User: A lysine on one of the target's strands sits at the edge of a hydrophobic patch. The target is a cyclic nucleotide-binding domain-containing protein from Rhodobacterales, and the design is a minibinder.

Target: MALVQKNINWKPYEVIYSAGEEPNGVYLIKEGTVELYTPEGLKLNEIGESEIFGESSIMLGTKRTVTAKTGKQNVFASFIPKLNFLQLIEKNVALSALIKKTQLRLIDSNNQSQELTNEIEKLASLIENTKSDTKKIDKIIDGIRSKLKSNKYVD

Starting binder: SEVLEKFESFLRSVRRELKEVSEADFEDDDEFLEPALNRQRASATLQFVFFLAENAPEISDEERDSFVRRFDRTVFQ

Backbone model:
Amino acid sequence: MALVQKNINWKPYEVIYSAGEEPNGVYLIKEGTVELYTPEGLKLNEIGESEIFGESSIMLGTKRTVTAKTGKQNVFASFIPKLNFLQLIEKNVALSALIKKTQLRLIDSNNQSQELTNEIEKLASLIENTKSDTKKIDKIIDGIRSKLKSNKYVD
Amino acid sequence: SEVLEKFESFLRSVRRELKEVSEADFEDDDEFLEPALNRQRASATLQFVFFLAENAPEISDEERDSFVRRFDRTVFQ
Repeated sequence: MALVQKNINWKPYEVIYSAGEEPNGVYLIKEGTVELYTPEGLKLNEIGESEIFGESSIMLGTKRTVTAKTGKQNVFASFIPKLNFLQLIEKNVALSALIKKTQLRLIDSNNQSQELTNEIEKLASLIENTKSDTKKIDKIIDGIRSKLKSNKYVD
Repeated sequence: SEVLEKFESFLRSVRRELKEVSEADFEDDDEFLEPALNRQRASATLQFVFFLAENAPEISDEERDSFVRRFDRTVFQ
């Protein structure tokens, strides 16, 4: 049983896929960087070696939500076509369960992180509006922002 | 076997990365640790899928099932 996995190279600034396309597969960056853009052209993120992209639309059954484009260097990546990726998961029930488990934990973590951030911003705004002791308020806000920075490093 | 050694090297890399995340300085607030670990676990799981795909010809069905169980134990214990 041959698994179809391919190695792909791009020159700098080449489009890998565009928002709105049907997903063709999953990529693992071996060398270089990839930039992710909204459909409107806003740069969201830059990802590099050992990072994976293109899996979410396959797992969710959606079209691509972002445009992926190589950065200023040549990019070398490993690629698994969509059907082979789904076959690999489908043929192994334990692997499928493992992937589902990671997705559920990631959703929970993202919801918790967003909720915490919103609540902290509400608290900071409330504290400033009550005209409390400025030095004490500043210290509390700095402590909260330190916790937010730690959460952002999770990304 | 050679693929077993590659798998064990991969697992060591995963353990190291999880340890680095768990040792990141969150001071006295461990509430941010679990989101960081879950992001790392998701990344490691997809890397494991690529490991299986890249080495598939050399992995028997029995070895694959063993690798999956060992990966699960390493990442989700």

How does the binder meet that site?

Expert: Every structure and binding effect here is a computed prediction, not a measurement. The binder's second helix lays Phe50 against the target's strands and Glu54 beside that lysine, Lys30. Its third helix lies along the target's Ala94 to Arg105. Each step mutates the working design, the best so far, and is compared with it.

User: What does Asp65→Thr do in the binder's third helix?

Expert: Predicted binding is essentially unchanged, so Asp65 stays. Threonine loses the aspartate's hydrogen bond to the target's Asn92, which suggests that this bond contributes little.

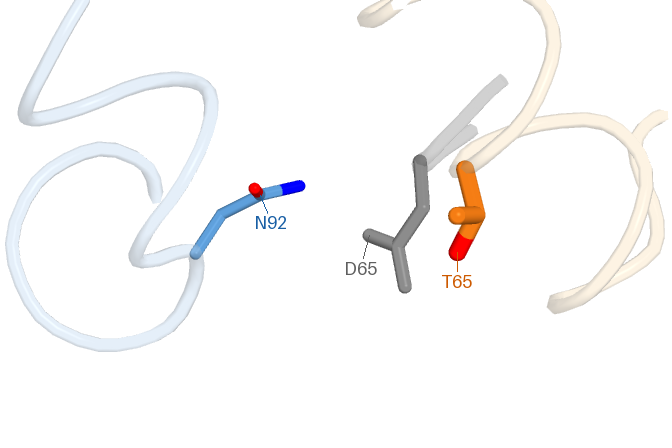
Asp65→Thr near Asn92, with the old side chain gray, the new one orange and target residues blue. Throughout, dashed lines are the polar contacts of just the one model drawn; the text goes by what most predictions agree on, which may be fewer bonds.

User: What about Pro35→Ile with Ala53→Ile, both in the second helix?

Expert: The pair is predicted to impair binding severely and is dropped. Pro35 rests against the target's Ser109, and Ala53 against Leu3 and Ile80, but the variant has no reliable placement. A branched side chain may crowd the alanine's space, though neither mutation is isolated.

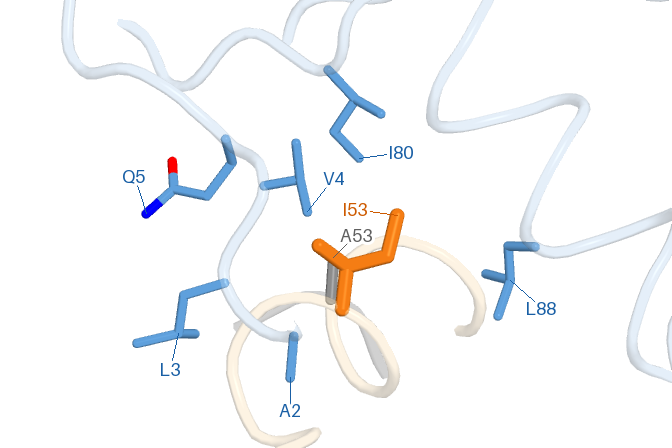
Ala53→Ile beside the target's Leu3, Gln5, Ile80 and Leu88.

User: And Arg39→Ile with Phe76→Met?

Expert: These are predicted to impair binding and are not kept. Position 39 only grazes the target with either side chain, and methionine retains the phenylalanine's contacts with the target's Leu98, Lys101, Thr102 and Arg105. The contacts don't explain the loss.

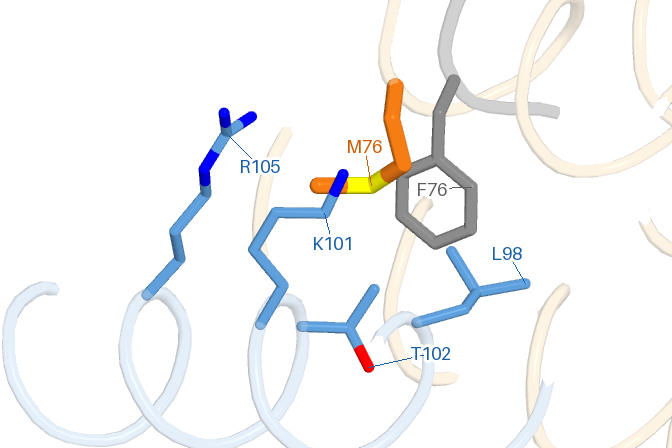
Phe76→Met beside the target's Leu98, Lys101, Thr102 and Arg105.

User: How do Asn38→Asp and Pro57→Glu fare?

Expert: They are predicted to improve binding, and both enter the working design. Asn38 already touches the target's Arg105, and aspartate adds a salt bridge with little change in size. Glu57 merely brushes the target's Ala2, where proline has no stable contact. The charge pair is the likelier cause, though the mutations come together.

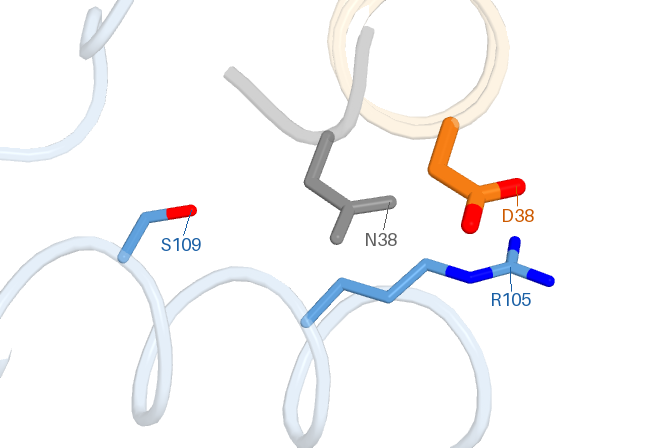
Asn38→Asp near the target's Arg105 and Ser109.

User: What happens with Glu54→Gln?

Expert: This is predicted to impair binding sharply, so Glu54 stays. Glutamine still touches the target's Gln5 but loses the salt bridge to Lys30 and the hydrogen bond to Ser78. Since the two side chains have similar shapes, the charged carboxylate appears to be what matters.

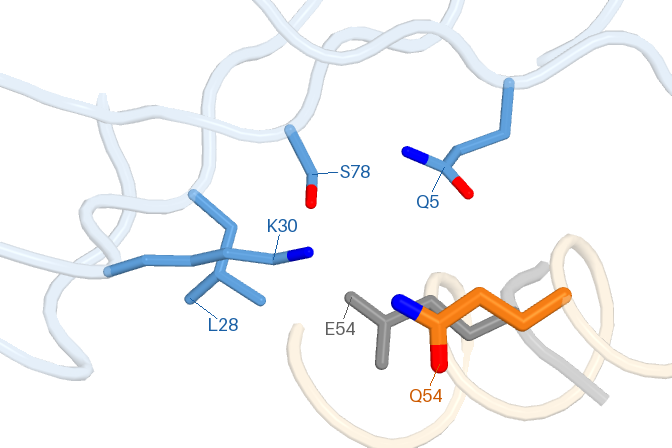
Glu54→Gln among the target's Gln5, Leu28, Lys30 and Ser78.

User: And Phe50→Gln, on the same helix?

Expert: It is predicted to impair binding greatly and is discarded. The ring sits among the target's Val26, Tyr27, Leu28, Ile52, Ser78, Phe79 and Ile80, while the glutamine variant finds no dependable position. A polar amide probably cannot replace a broad hydrophobic face in this pocket.

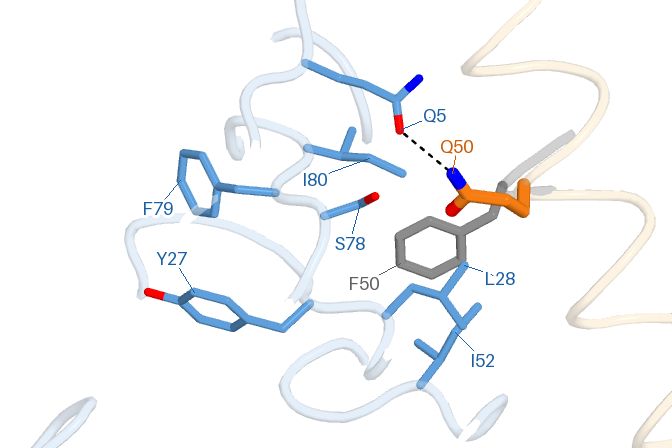
Phe50→Gln amid the target's Tyr27, Leu28, Ile52 and Ile80.

User: What of Gln47→Arg, Asp65→Asn and Phe76→Leu together?

Expert: The trio is predicted to improve binding and is carried forward. Arg47 gives up glutamine's hydrogen bond to the target's Ser50 backbone but lies along Leu28, Ser50 and Ile52. Asn65 only skims the target's Asn92, and Leu76 keeps Lys101 while losing Leu98 and Thr102. Arginine's wider reach may help, but no mutation can be credited alone.

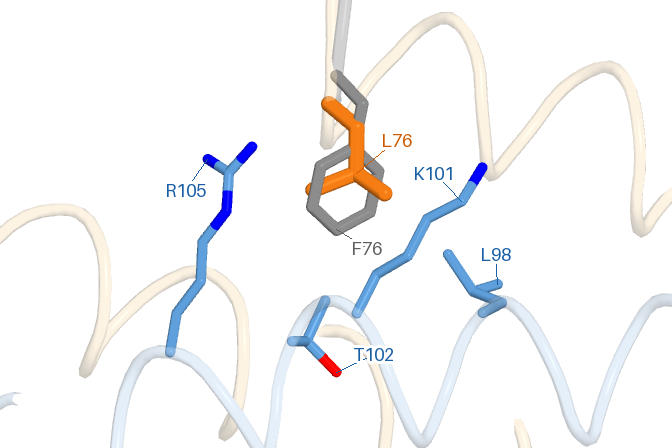
Phe76→Leu near the target's Leu98, Lys101, Thr102 and Arg105.

User: Suppose we make Arg41→Glu, Arg47→Gln and Phe71→Leu?

Expert: That combination is predicted to impair binding heavily and is set aside. Glu41 could in principle relieve repulsion from the target's Arg105, but the other mutations alter side chains touching Leu28, Ile52 and Leu98. With no trustworthy complex, the cause remains open.

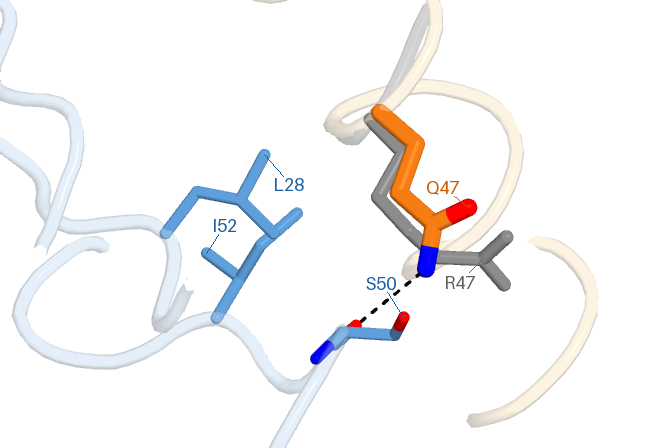
Arg47→Gln beside the target's Leu28, Ser50 and Ile52.

User: How about Val49→Met with Glu54→Arg?

Expert: They are predicted to impair binding drastically, and neither is kept. Val49 nestles against the target's Phe85, Leu88 and Leu95, and the variant's placement is uncertain. Arginine would put a positive charge where glutamate pairs with Lys30, a plausible cause, though the longer methionine may also fit poorly.

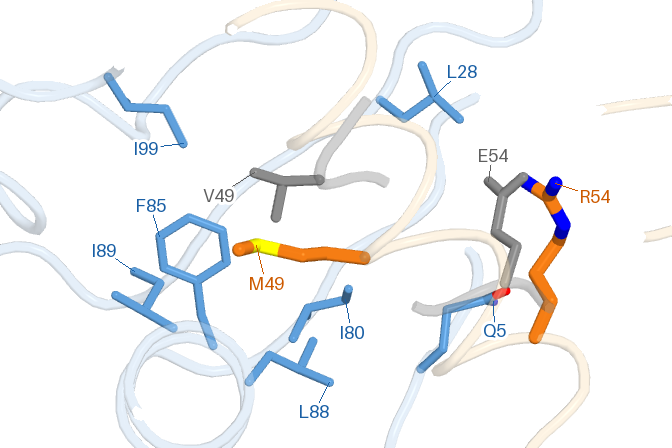
Val49→Met and Glu54→Arg near the target's Gln5, Leu28, Phe85 and Leu88.

User: And Phe48→Leu with Phe50→Leu?

Expert: This pair is predicted to impair binding severely, so both rings stay. Phe48 covers the target's Leu95 and Phe50 fills the strand pocket, but the variant yields no credible arrangement. Leucine is hydrophobic too, so size or flatness may matter at one or both positions.

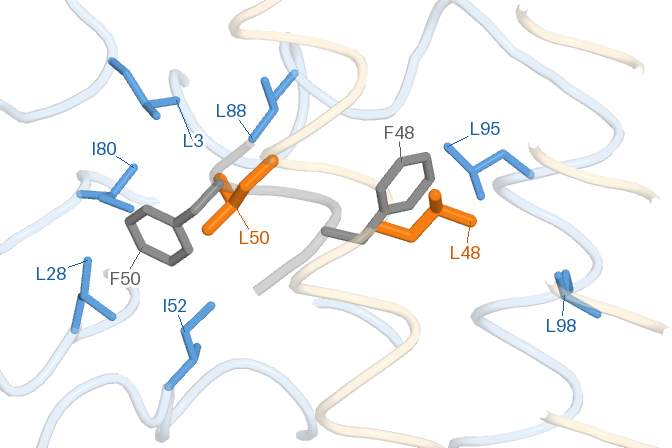
Phe48→Leu and Phe50→Leu near the target's Leu28, Ile52, Ile80 and Leu95.

User: What does Glu54→Thr do?

Expert: Threonine is predicted to impair binding and is rejected. It hardly reaches the target's Gln5 and, like glutamine, loses the bonds to Lys30 and Ser78. The contacts don't clearly explain why it costs less than glutamine.

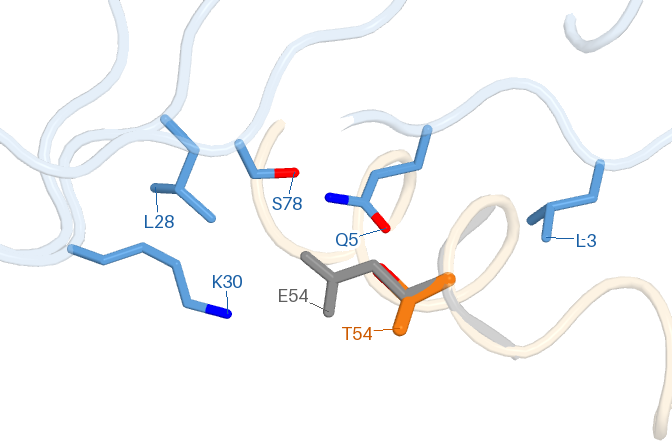
Glu54→Thr near the target's Gln5, Lys30 and Ser78.

User: What about Arg39→Met and Leu46→Val?

Expert: Together they are predicted to impair binding, so the working design stands. Met39 gains contact with the target's Thr102, while Val46 keeps Ile52 and Phe85 but loses Glu55. The binder shifts, and its Phe48 leaves the target's Leu95. Valine may be too short, though it isn't tested alone.

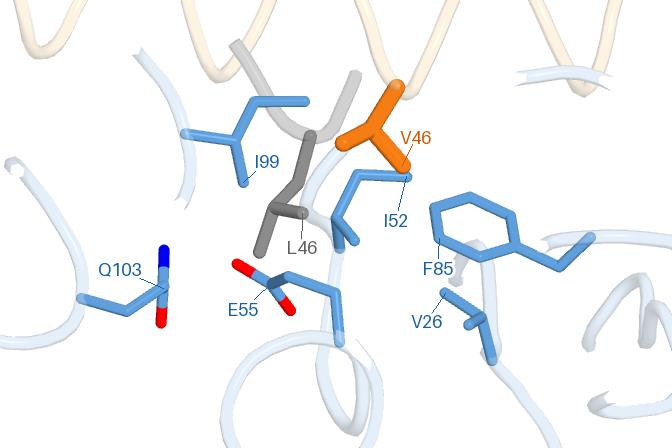
Leu46→Val among the target's Ile52, Glu55 and Phe85.

User: And Pro35→Gln, Phe50→Met and Glu54→His?

Expert: These are predicted to impair binding greatly and are dropped. Pro35 only brushes the target's Ser109, whereas the other mutations remove both the pocket's ring and Lys30's acidic partner. That probably accounts for the loss, but the complex is too uncertain to show it.

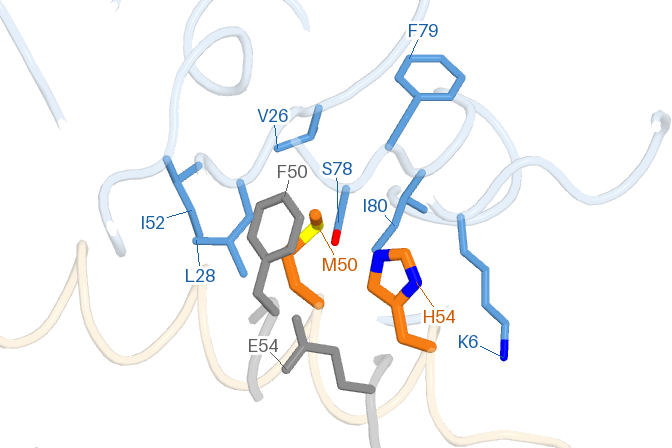
Phe50→Met and Glu54→His near the target's Leu28, Ile52, Ser78 and Ile80.

User: What comes of Thr45→Val?

Expert: Predicted binding holds about level, and Thr45 stays. Valine keeps the target's Ile99 but loses Leu98 and Thr102, while the binder's Ala42 backbone gains a hydrogen bond to Gln103. Threonine's hydroxyl seems dispensable.

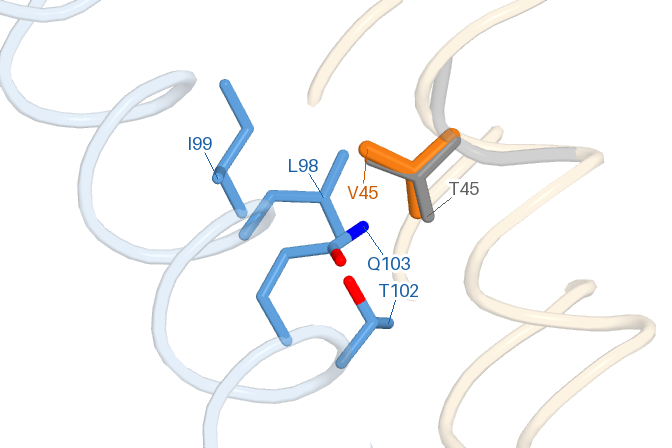
Thr45→Val beside the target's Leu98, Ile99, Thr102 and Gln103.

User: How do Val68→Ala and Asp72→Thr compare?

Expert: They leave predicted binding much the same and are not adopted. Ala68 loses valine's contacts with the target's Ala94 and Leu95. Thr72 trades a salt bridge with Lys101 for a hydrogen bond to Asn92. The binder shifts so that its Asp38 pairs with Lys101, which may compensate.

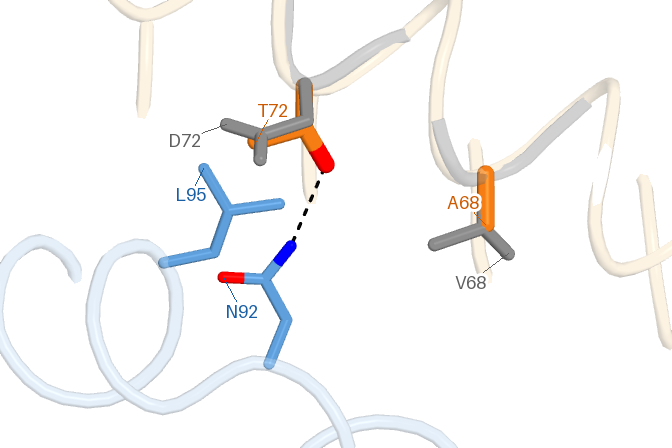
Val68→Ala and Asp72→Thr near the target's Asn92 and Leu95, with the old binder overlaid on the new pose.

User: What about Pro35→Gln with Ser43→Asn?

Expert: This pair is predicted to improve binding and joins the working design. Gln35 loses proline's faint contact with the target's Ser109. Where serine just grazes Ile52, the longer Asn43 hydrogen-bonds to the target's Ser50 backbone. The binder's Ala42 and Leu46 also gain contacts with Gln103, and Arg41 no longer sits close to the like-charged Arg105. Either mutation could be responsible.

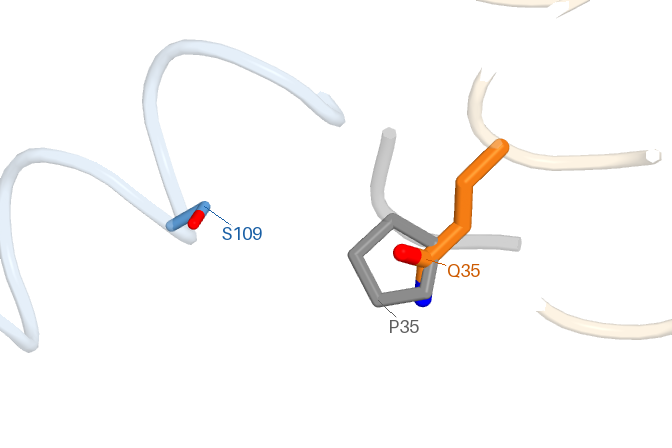
Pro35→Gln near the target's Ser109.

User: And Arg47→His?

Expert: Histidine is predicted to improve binding and is kept. It loses arginine's contact with the target's Leu28, retains Ile52 and hydrogen-bonds to the Ser50 backbone, a bond that Asn43 gives up. The binder shifts, bringing its Gln35 against Arg105 and its Asp38 to Leu98 and Lys101. Since the original glutamine also bonds to Ser50, the gain may owe more to this repositioning.

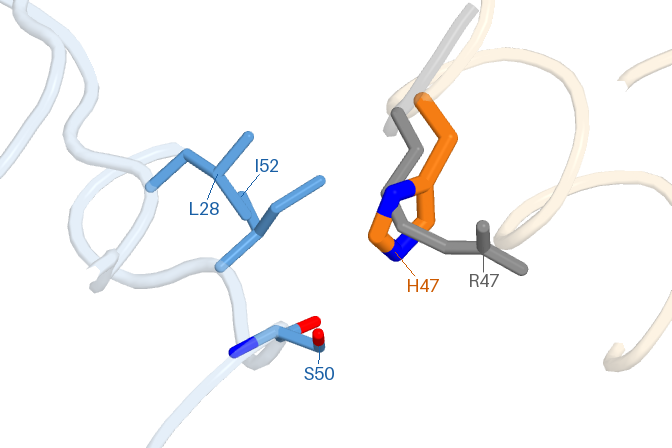
Arg47→His beside the target's Leu28, Ser50 and Ile52.

User: Which design is best overall?

Expert: The current working design, which is predicted to bind far better than the start, with a confidently modelled interface. It carries Pro35→Gln, Asn38→Asp, Ser43→Asn, Gln47→His, Pro57→Glu, Asp65→Asn and Phe76→Leu.

Final binder: SEVLEKFESFLRSVRRELKEVSEADFEDDDEFLEQALDRQRANATLHFVFFLAENAEEISDEERNSFVRRFDRTVLQ

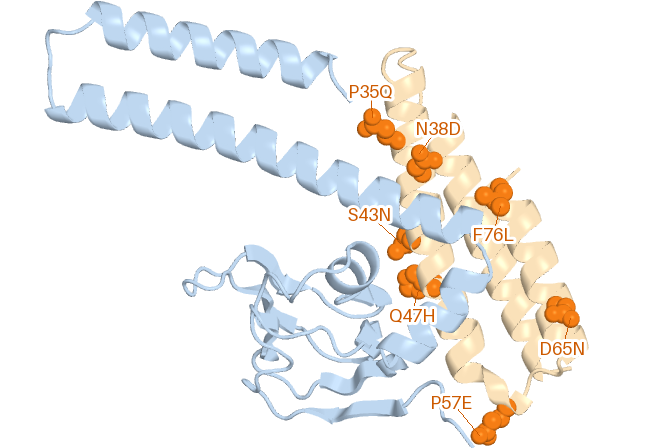
The final complex, with the target pale blue, the binder pale orange and side chains that differ from the start as orange spheres.

User: What does this target want from a binder?

Expert: The predictions most clearly favor phenylalanine at binder position 50, in the hydrophobic strand pocket, and glutamate at 54, bonding to the target's Lys30 and Ser78. Histidine suits 47, beside the Ser50 backbone. With less isolated evidence, they favor aspartate at 38, facing the target's Lys101 and Arg105, and nonpolar Leu46, Val49 and small Ala53 against its hydrophobic surface. Binder positions 45, 65, 68 and 72 tolerate the replacements tried. The predictions argue against a polar or smaller side chain at 50, losing the negative charge at 54 and, more tentatively, adding bulk at 49 or 53.